The target was an ACT domain-containing protein from Bradyrhizobium sp. AS23.2.

Target sequence: MADKELELNGAVANAIDGAVRLLGDIERFGLRLASLRLQASEGAAAEIFVSLAVPADCDPEQLRSRFARHCAVLSLRLDRVALQ

Starting nanobody binder, numbered sequentially along the chain: QVQLVESGGGLVQTGGSLRLSCAASGRTSSINAIGWFRQAPGKEREFVSSIYWDEDVAFYANSVKGRFTISRDNAKNTVYLQMNSLKAEDTAVYYCAALLARGRSVFDPSNYDYWGQGTQVTVSS

All structures and binding effects were predicted by a model, and experiments might show otherwise.

## Mutant 1: F59D/G103N

F59D/G103N was predicted to bind far more weakly than the starting design, which remained the template, the best design so far. Binder F59, in CDR2, had packed against target A11 and E47, while G103, in CDR3, grazed target N9, F49 and D79. The mutant could not be placed confidently. Aspartate may have been a poor substitute because it removed the ring and brought a negative charge near target E47.

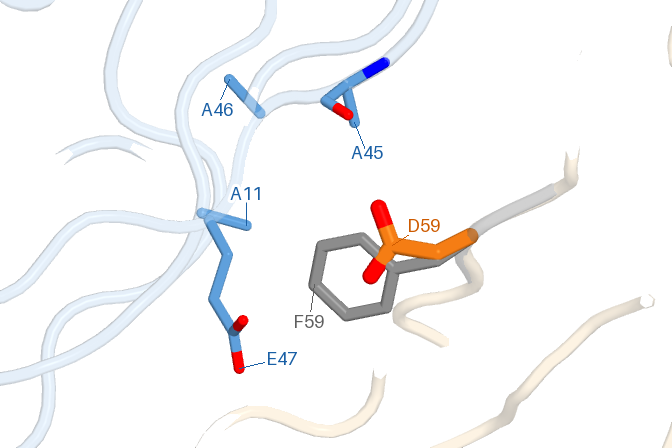
F59D is laid onto the template's pose beside target A11, A45, A46 and E47, with the old side chain gray, the new one orange and target residues blue. These views use one predicted model apiece and draw its polar contacts as dashes; only those that persist from model to model count as bonds in the text.

## Mutant 2: R104Y/V106Y

With R104Y/V106Y, predicted affinity decreased sharply. In CDR3, R104 had only brushed target E47 and F49, and V106 had hydrogen-bonded to target E47 through its backbone. No reliable pose emerged. Tyrosine can offer the same backbone bond, so two bulky rings may instead have disturbed the loop that presented it.

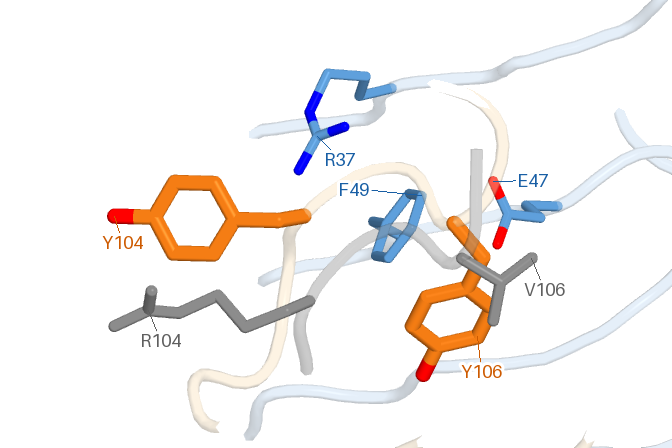
V106Y and R104Y are shown with target R37, E47 and F49.

## Mutant 3: N32R/Y52L

N32R/Y52L was expected to be a much weaker binder. Both positions faced target R77, which N32 in CDR1 touched lightly and Y52 in CDR2 packed against. The mutant's placement was uncertain. Arginine at 32 may have repelled target R77, while leucine lacked the flat aromatic face that suits an arginine neighbor.

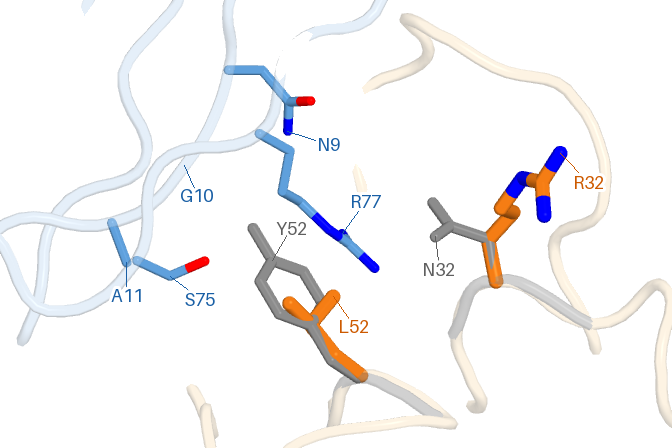
Y52L and N32R are laid onto the template's pose near target N9, G10, A11, S75 and R77.

## Mutant 4: Y52F/V57I/R104G

Predicted binding was greatly reduced by Y52F/V57I/R104G. Binder Y52 had rested on target R77, whereas V57 made only glancing contact with target A11, L74 and S75, as did R104 with target E47 and F49. No dependable complex was obtained. Losing the tyrosine hydroxyl or loosening CDR3 with glycine could have mattered, but the contacts did not identify a cause.

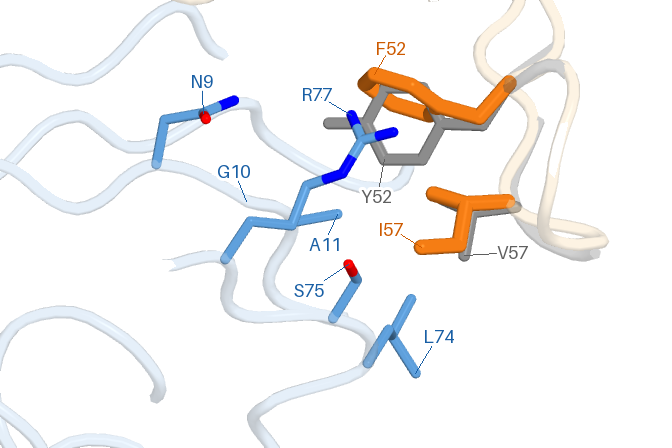
Y52F and V57I are overlaid on the template's pose with target G10, A11, L74, S75 and R77.

## Mutant 5: D54I/V57R/F59Y

The CDR2 swaps D54I/V57R/F59Y caused a large decrease in predicted affinity. They removed the salt bridge from D54 to target R77, put a long, charged side chain at the lightly engaged position 57, and added a hydroxyl to the ring lying on target A11 and E47. The mutant had no trustworthy pose, perhaps because the loop had become more positive near target R77.

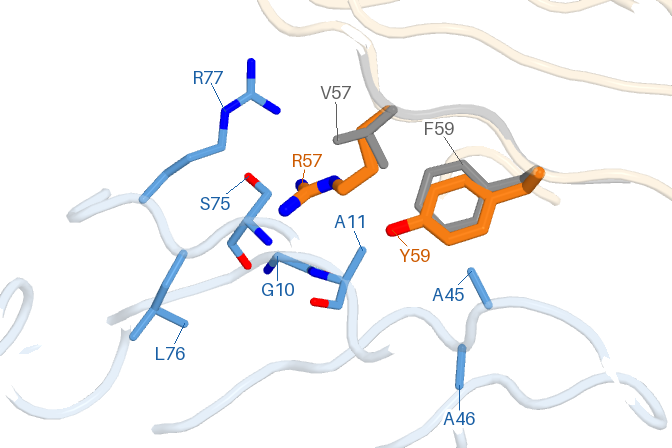
V57R and F59Y are laid onto the template's pose beside target A11, A45, A46, S75 and R77.

## Mutant 6: D54N/F107N

D54N/F107N left predicted binding essentially unchanged, and the template was retained. Binder N54 made no persistent contact in place of the salt bridge to target R77. In CDR3, N107 only skimmed target E47, where F107 had packed on both Q39 and E47. Binder K65 and S105 also lost their packing on target A44 and F49, respectively. Neither the D54 salt bridge nor the F107 ring therefore appeared essential.

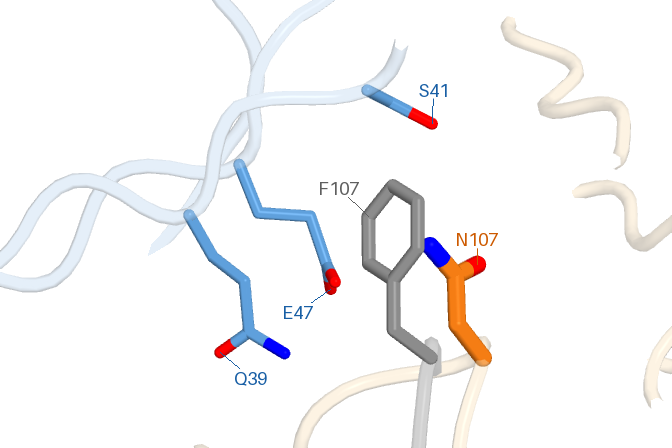
F107N is shown with target Q39, S41 and E47.

## Mutant 7: N32H/Y52R/F107Y

N32H/Y52R/F107Y was predicted to bind much more weakly and yielded no convincing pose. Binder N32 and Y52 had bordered target R77, and F107 had lain against target Q39 and E47. Since position 107 had just tolerated asparagine, the likelier problem was Y52R, which set one positive charge against another, although it was not tested alone.

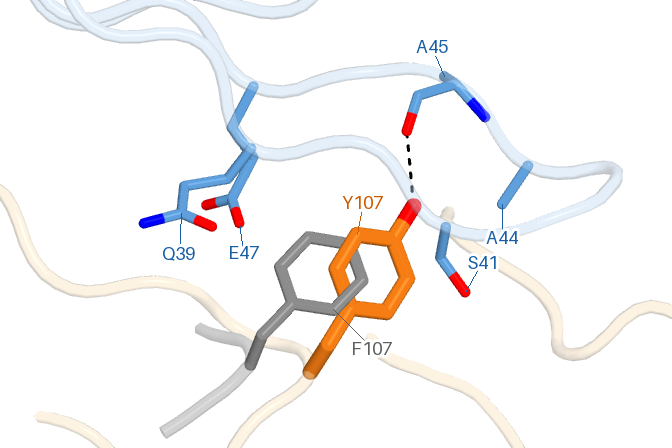
F107Y appears beside target Q39, S41, A44, A45 and E47.

## Mutant 8: G103S/F107R

Predicted binding was improved by G103S/F107R, and this mutant became the template. Where G103 had made only faint contacts, binder S103 formed a backbone hydrogen bond to target R37. Binder R107 gave up the ring's packing and lightly touched target S41, A44, A45 and E47, where its charge may have suited the acidic surroundings.

Elsewhere, binder Y52 gained a hydrogen bond to the backbone of target G10 and packing on S75, and framework N62 gained a hydrogen bond to target S41. Binder N62, K65 and S105 lost packing on target E42, A44 and F49, respectively. The benefit may have come from this broader adjustment and could not be assigned to either swap.

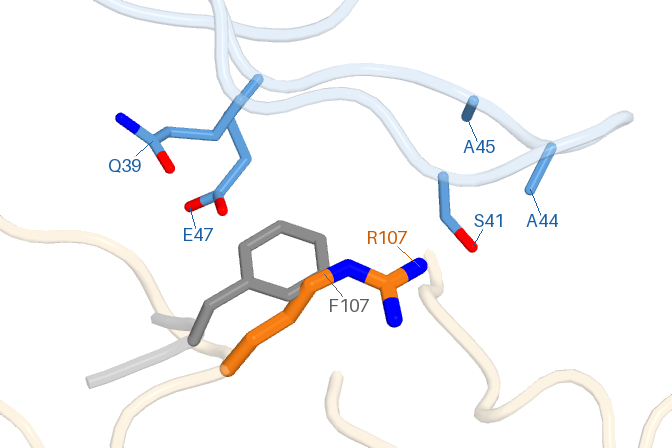
F107R is shown among target Q39, S41, A44, A45 and E47.

## Mutant 9: S103G/R104V/P109E

S103G/R104V/P109E was expected to bind about as tightly as the template, which stayed in place. Binder G103 traded the bond to target R37 for slight contact with N9, F49 and D79. Binder V104 grazed target E47 and F49 as arginine had, and position 109 made no steady contact before or after. Hydrogen bonds from binder N62 to target S41 and from the R102 backbone to target N9 disappeared, as did V106 packing on target E47. These contacts seemed dispensable in this combination.

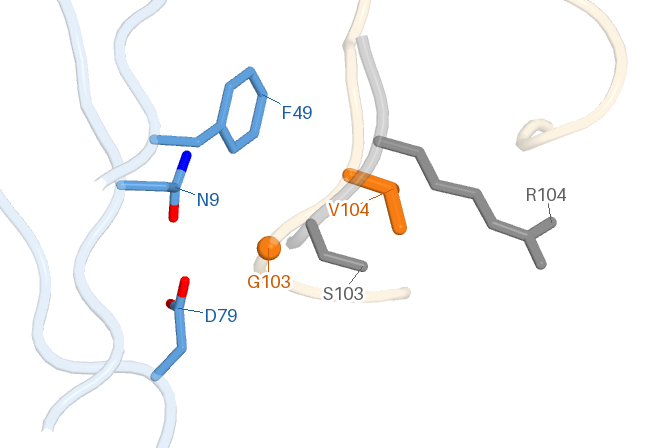
S103G and R104V are shown with target N9, F49 and D79.

## Mutant 10: Y52M/R102L

Predicted affinity fell steeply with Y52M/R102L, and the binder's position became uncertain. Binder Y52 had hydrogen-bonded to the backbone of target G10 and packed on G10, S75 and R77. In CDR3, R102 had bonded through its backbone to target N9 and packed on R77 despite their like charges. Leucine removed that potential repulsion, but any benefit was apparently outweighed by changing two well-engaged side chains.

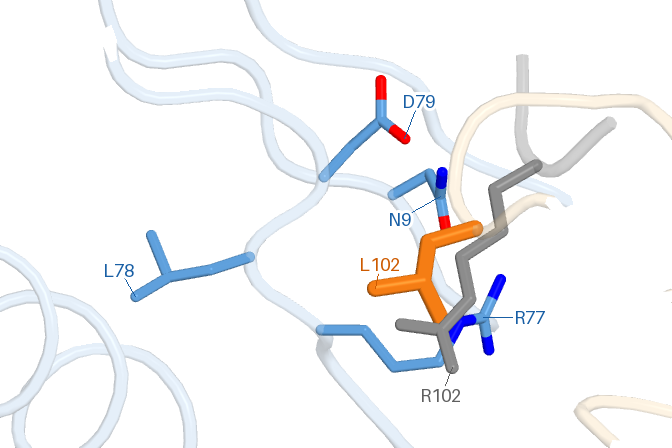
R102L is shown near target N9, R77, L78 and D79.

## Mutant 11: A33V/S103G/R107F

A33V/S103G/R107F was expected to be a far weaker binder. The two reversions replaced S103, which had bonded to target R37, and R107, which had skimmed target S41, A44, A45 and E47. What remained was the starting design plus A33V, yet unlike that design it had no credible pose. Binder A33 had made no stable target contact, so the branched valine may have acted indirectly, by crowding the binder's own loops.

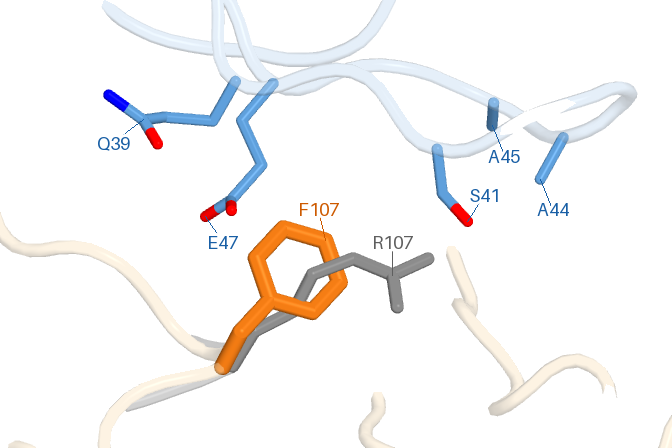
R107F is laid onto the template's pose beside target Q39, S41, A44, A45 and E47.

## Mutant 12: V57T/F59Q/S103G

For V57T/F59Q/S103G, predicted binding was strongly reduced, and the pose shifted. Binder V57 had packed on target L74, but T57 only brushed S75. Likewise, Q59 merely grazed target A11 and E47, where F59 had covered A11, A45 and E47. Binder G103 kept the backbone bond to target R37 and added one to D79.

Binder N62 gained hydrogen bonds to target E42, and E55 gained packing on target R77. However, binder Y52 lost its bond to target G10, and both Y52 packing and the E55 hydrogen bond at target S75 vanished. As S103G had been tolerated in mutant 9, the loss of nonpolar packing in CDR2 was the more plausible cause.

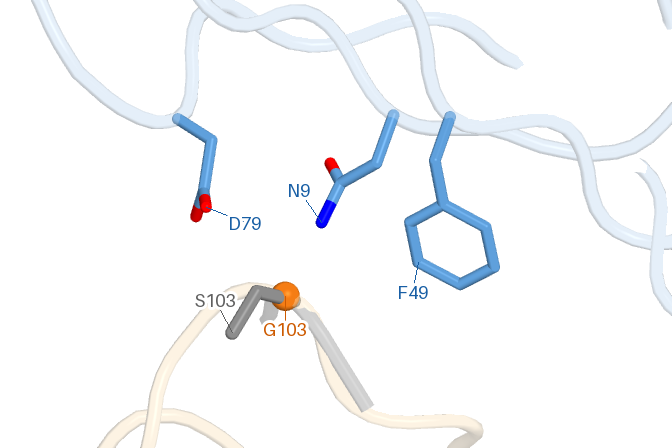
S103G is shown with target N9, F49 and D79.

## Mutant 13: N32Y/Y52S/S103Y

N32Y/Y52S/S103Y markedly decreased predicted affinity and gave no well-defined complex. In the template, N32 had hydrogen-bonded to target R77, and the S103 backbone to target R37. Tyrosine may have been too large at either position, while serine at 52 was probably too short to replace the ring's contacts with target G10, S75 and R77.

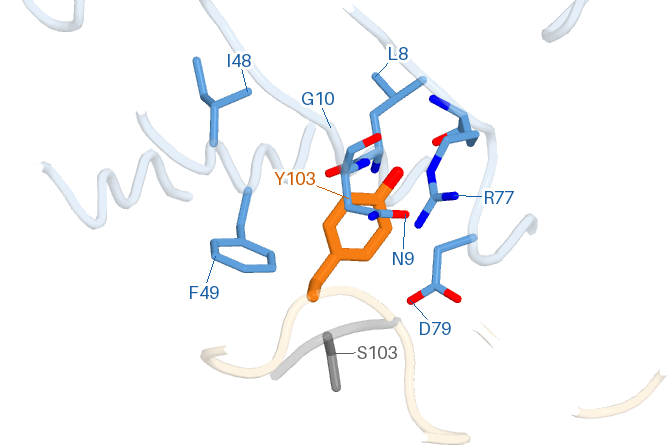
S103Y is overlaid on the template's pose near target N9, G10, F49, R77 and D79.

## Mutant 14: N32E/F59M/S105N

N32E/F59M/S105N was predicted to bind far less tightly. Binder N32 and S105 had hydrogen-bonded to target R77 and E47, respectively, and F59 had packed on target A11, A45 and E47. No pose was reliable. Glutamate could in principle pair with target R77, so its extra length, the flexible methionine or the larger residue at 105 may have spoiled the fit.

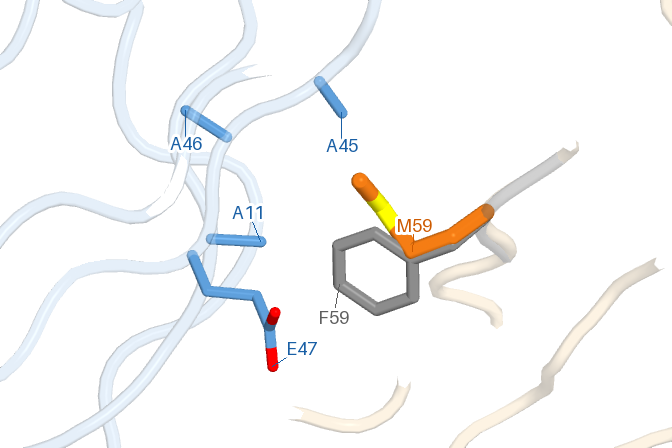
F59M is laid onto the template's pose with target A11, A45, A46 and E47.

## Mutant 15: N32D/V57I/S105G

Predicted affinity increased with N32D/V57I/S105G, which became the new template. Binder D32 turned the hydrogen bond to target R77 into a salt bridge, adding charge at nearly the same side-chain size. Binder I57 packed on target L74 as valine had, and G105 exchanged the hydrogen bond to target E47 for light contact with E47 and F49.

Binder F59 gained packing on target A46, the backbone of framework Y60 bonded to target S41, and N62 bonded to the backbone of target E42. Meanwhile, binder Y52 stopped packing on target S75 and R77, and S103 lost its bond to target R37. The salt bridge was a plausible contributor, but no mutant isolated it.

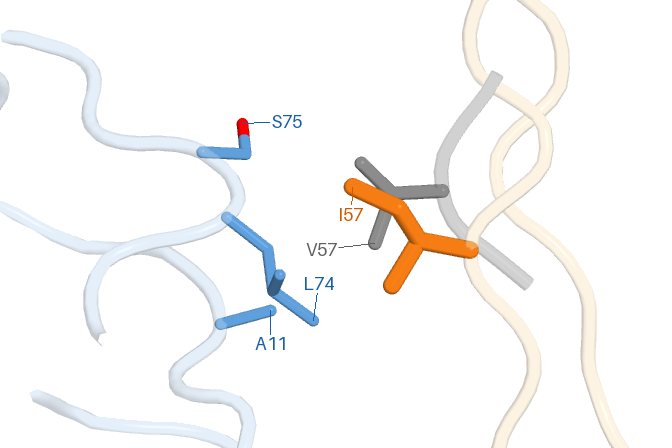
V57I is shown beside target A11, L74 and S75.

## Mutant 16: I57V/F59M/G105F

I57V/F59M/G105F was expected to be a much weaker binder, and it could not be positioned with confidence. Binder I57 had packed on target L74, F59 had covered target A11, A45, A46 and E47, and G105 had lain close to target E47 and F49. Valine had served at 57 in earlier templates, so the loss more likely came from removing the ring at 59 or crowding position 105 with a new one.

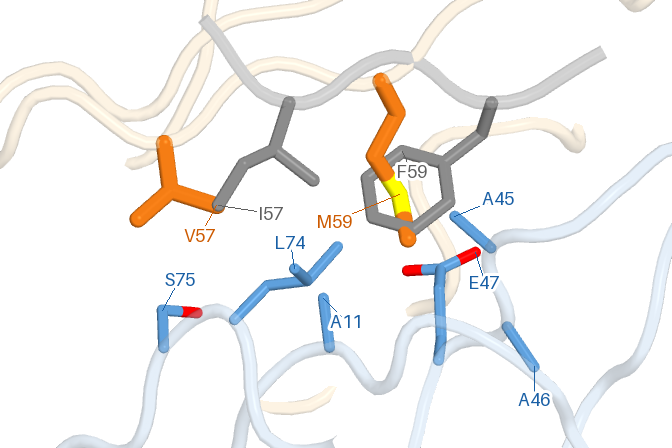
F59M and I57V are shown with target A11, A45, A46, E47, L74 and S75.

## What the predictions favored

The best design was mutant 15, carrying N32D/V57I/G103S/S105G/F107R relative to the start. It was predicted to bind far more tightly than the starting nanobody, although its modelled interface was only moderately confident.

Final sequence: QVQLVESGGGLVQTGGSLRLSCAASGRTSSIDAIGWFRQAPGKEREFVSSIYWDEDIAFYANSVKGRFTISRDNAKNTVYLQMNSLKAEDTAVYYCAALLARSRGVRDPSNYDYWGQGTQVTVSS

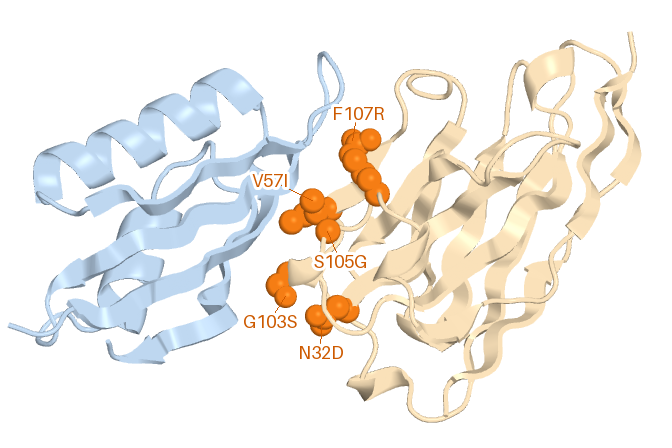
The final complex is shown with the target pale blue, the binder pale orange and the side chains that differ from the start as orange spheres.

The predictions favored two aromatic anchors in CDR2: Y52, hydrogen-bonded to the backbone of target G10, and F59, spread over target A11, A45, A46 and E47. Every mutant that replaced either had much lower predicted affinity, though each also carried other swaps. Beside them, the favored designs had valine or isoleucine at 57 against target L74, and a short acidic residue at 32 suited target R77.

The remaining contacts were largely polar. Binder E55 and R102 hydrogen-bonded to target S75, the V106 backbone to target E47, and R107 and framework Y60 and N62 to the target loop at S41 and E42. Small residues were favored at 103 and 105, while 54, 104, 107 and 109 tolerated some change. With the caution that swaps came in combination, the predictions argued against new positive charge near target R77, polar residues at 57 or 59, a larger side chain at 33, and bulky rings at binder positions 103 to 106.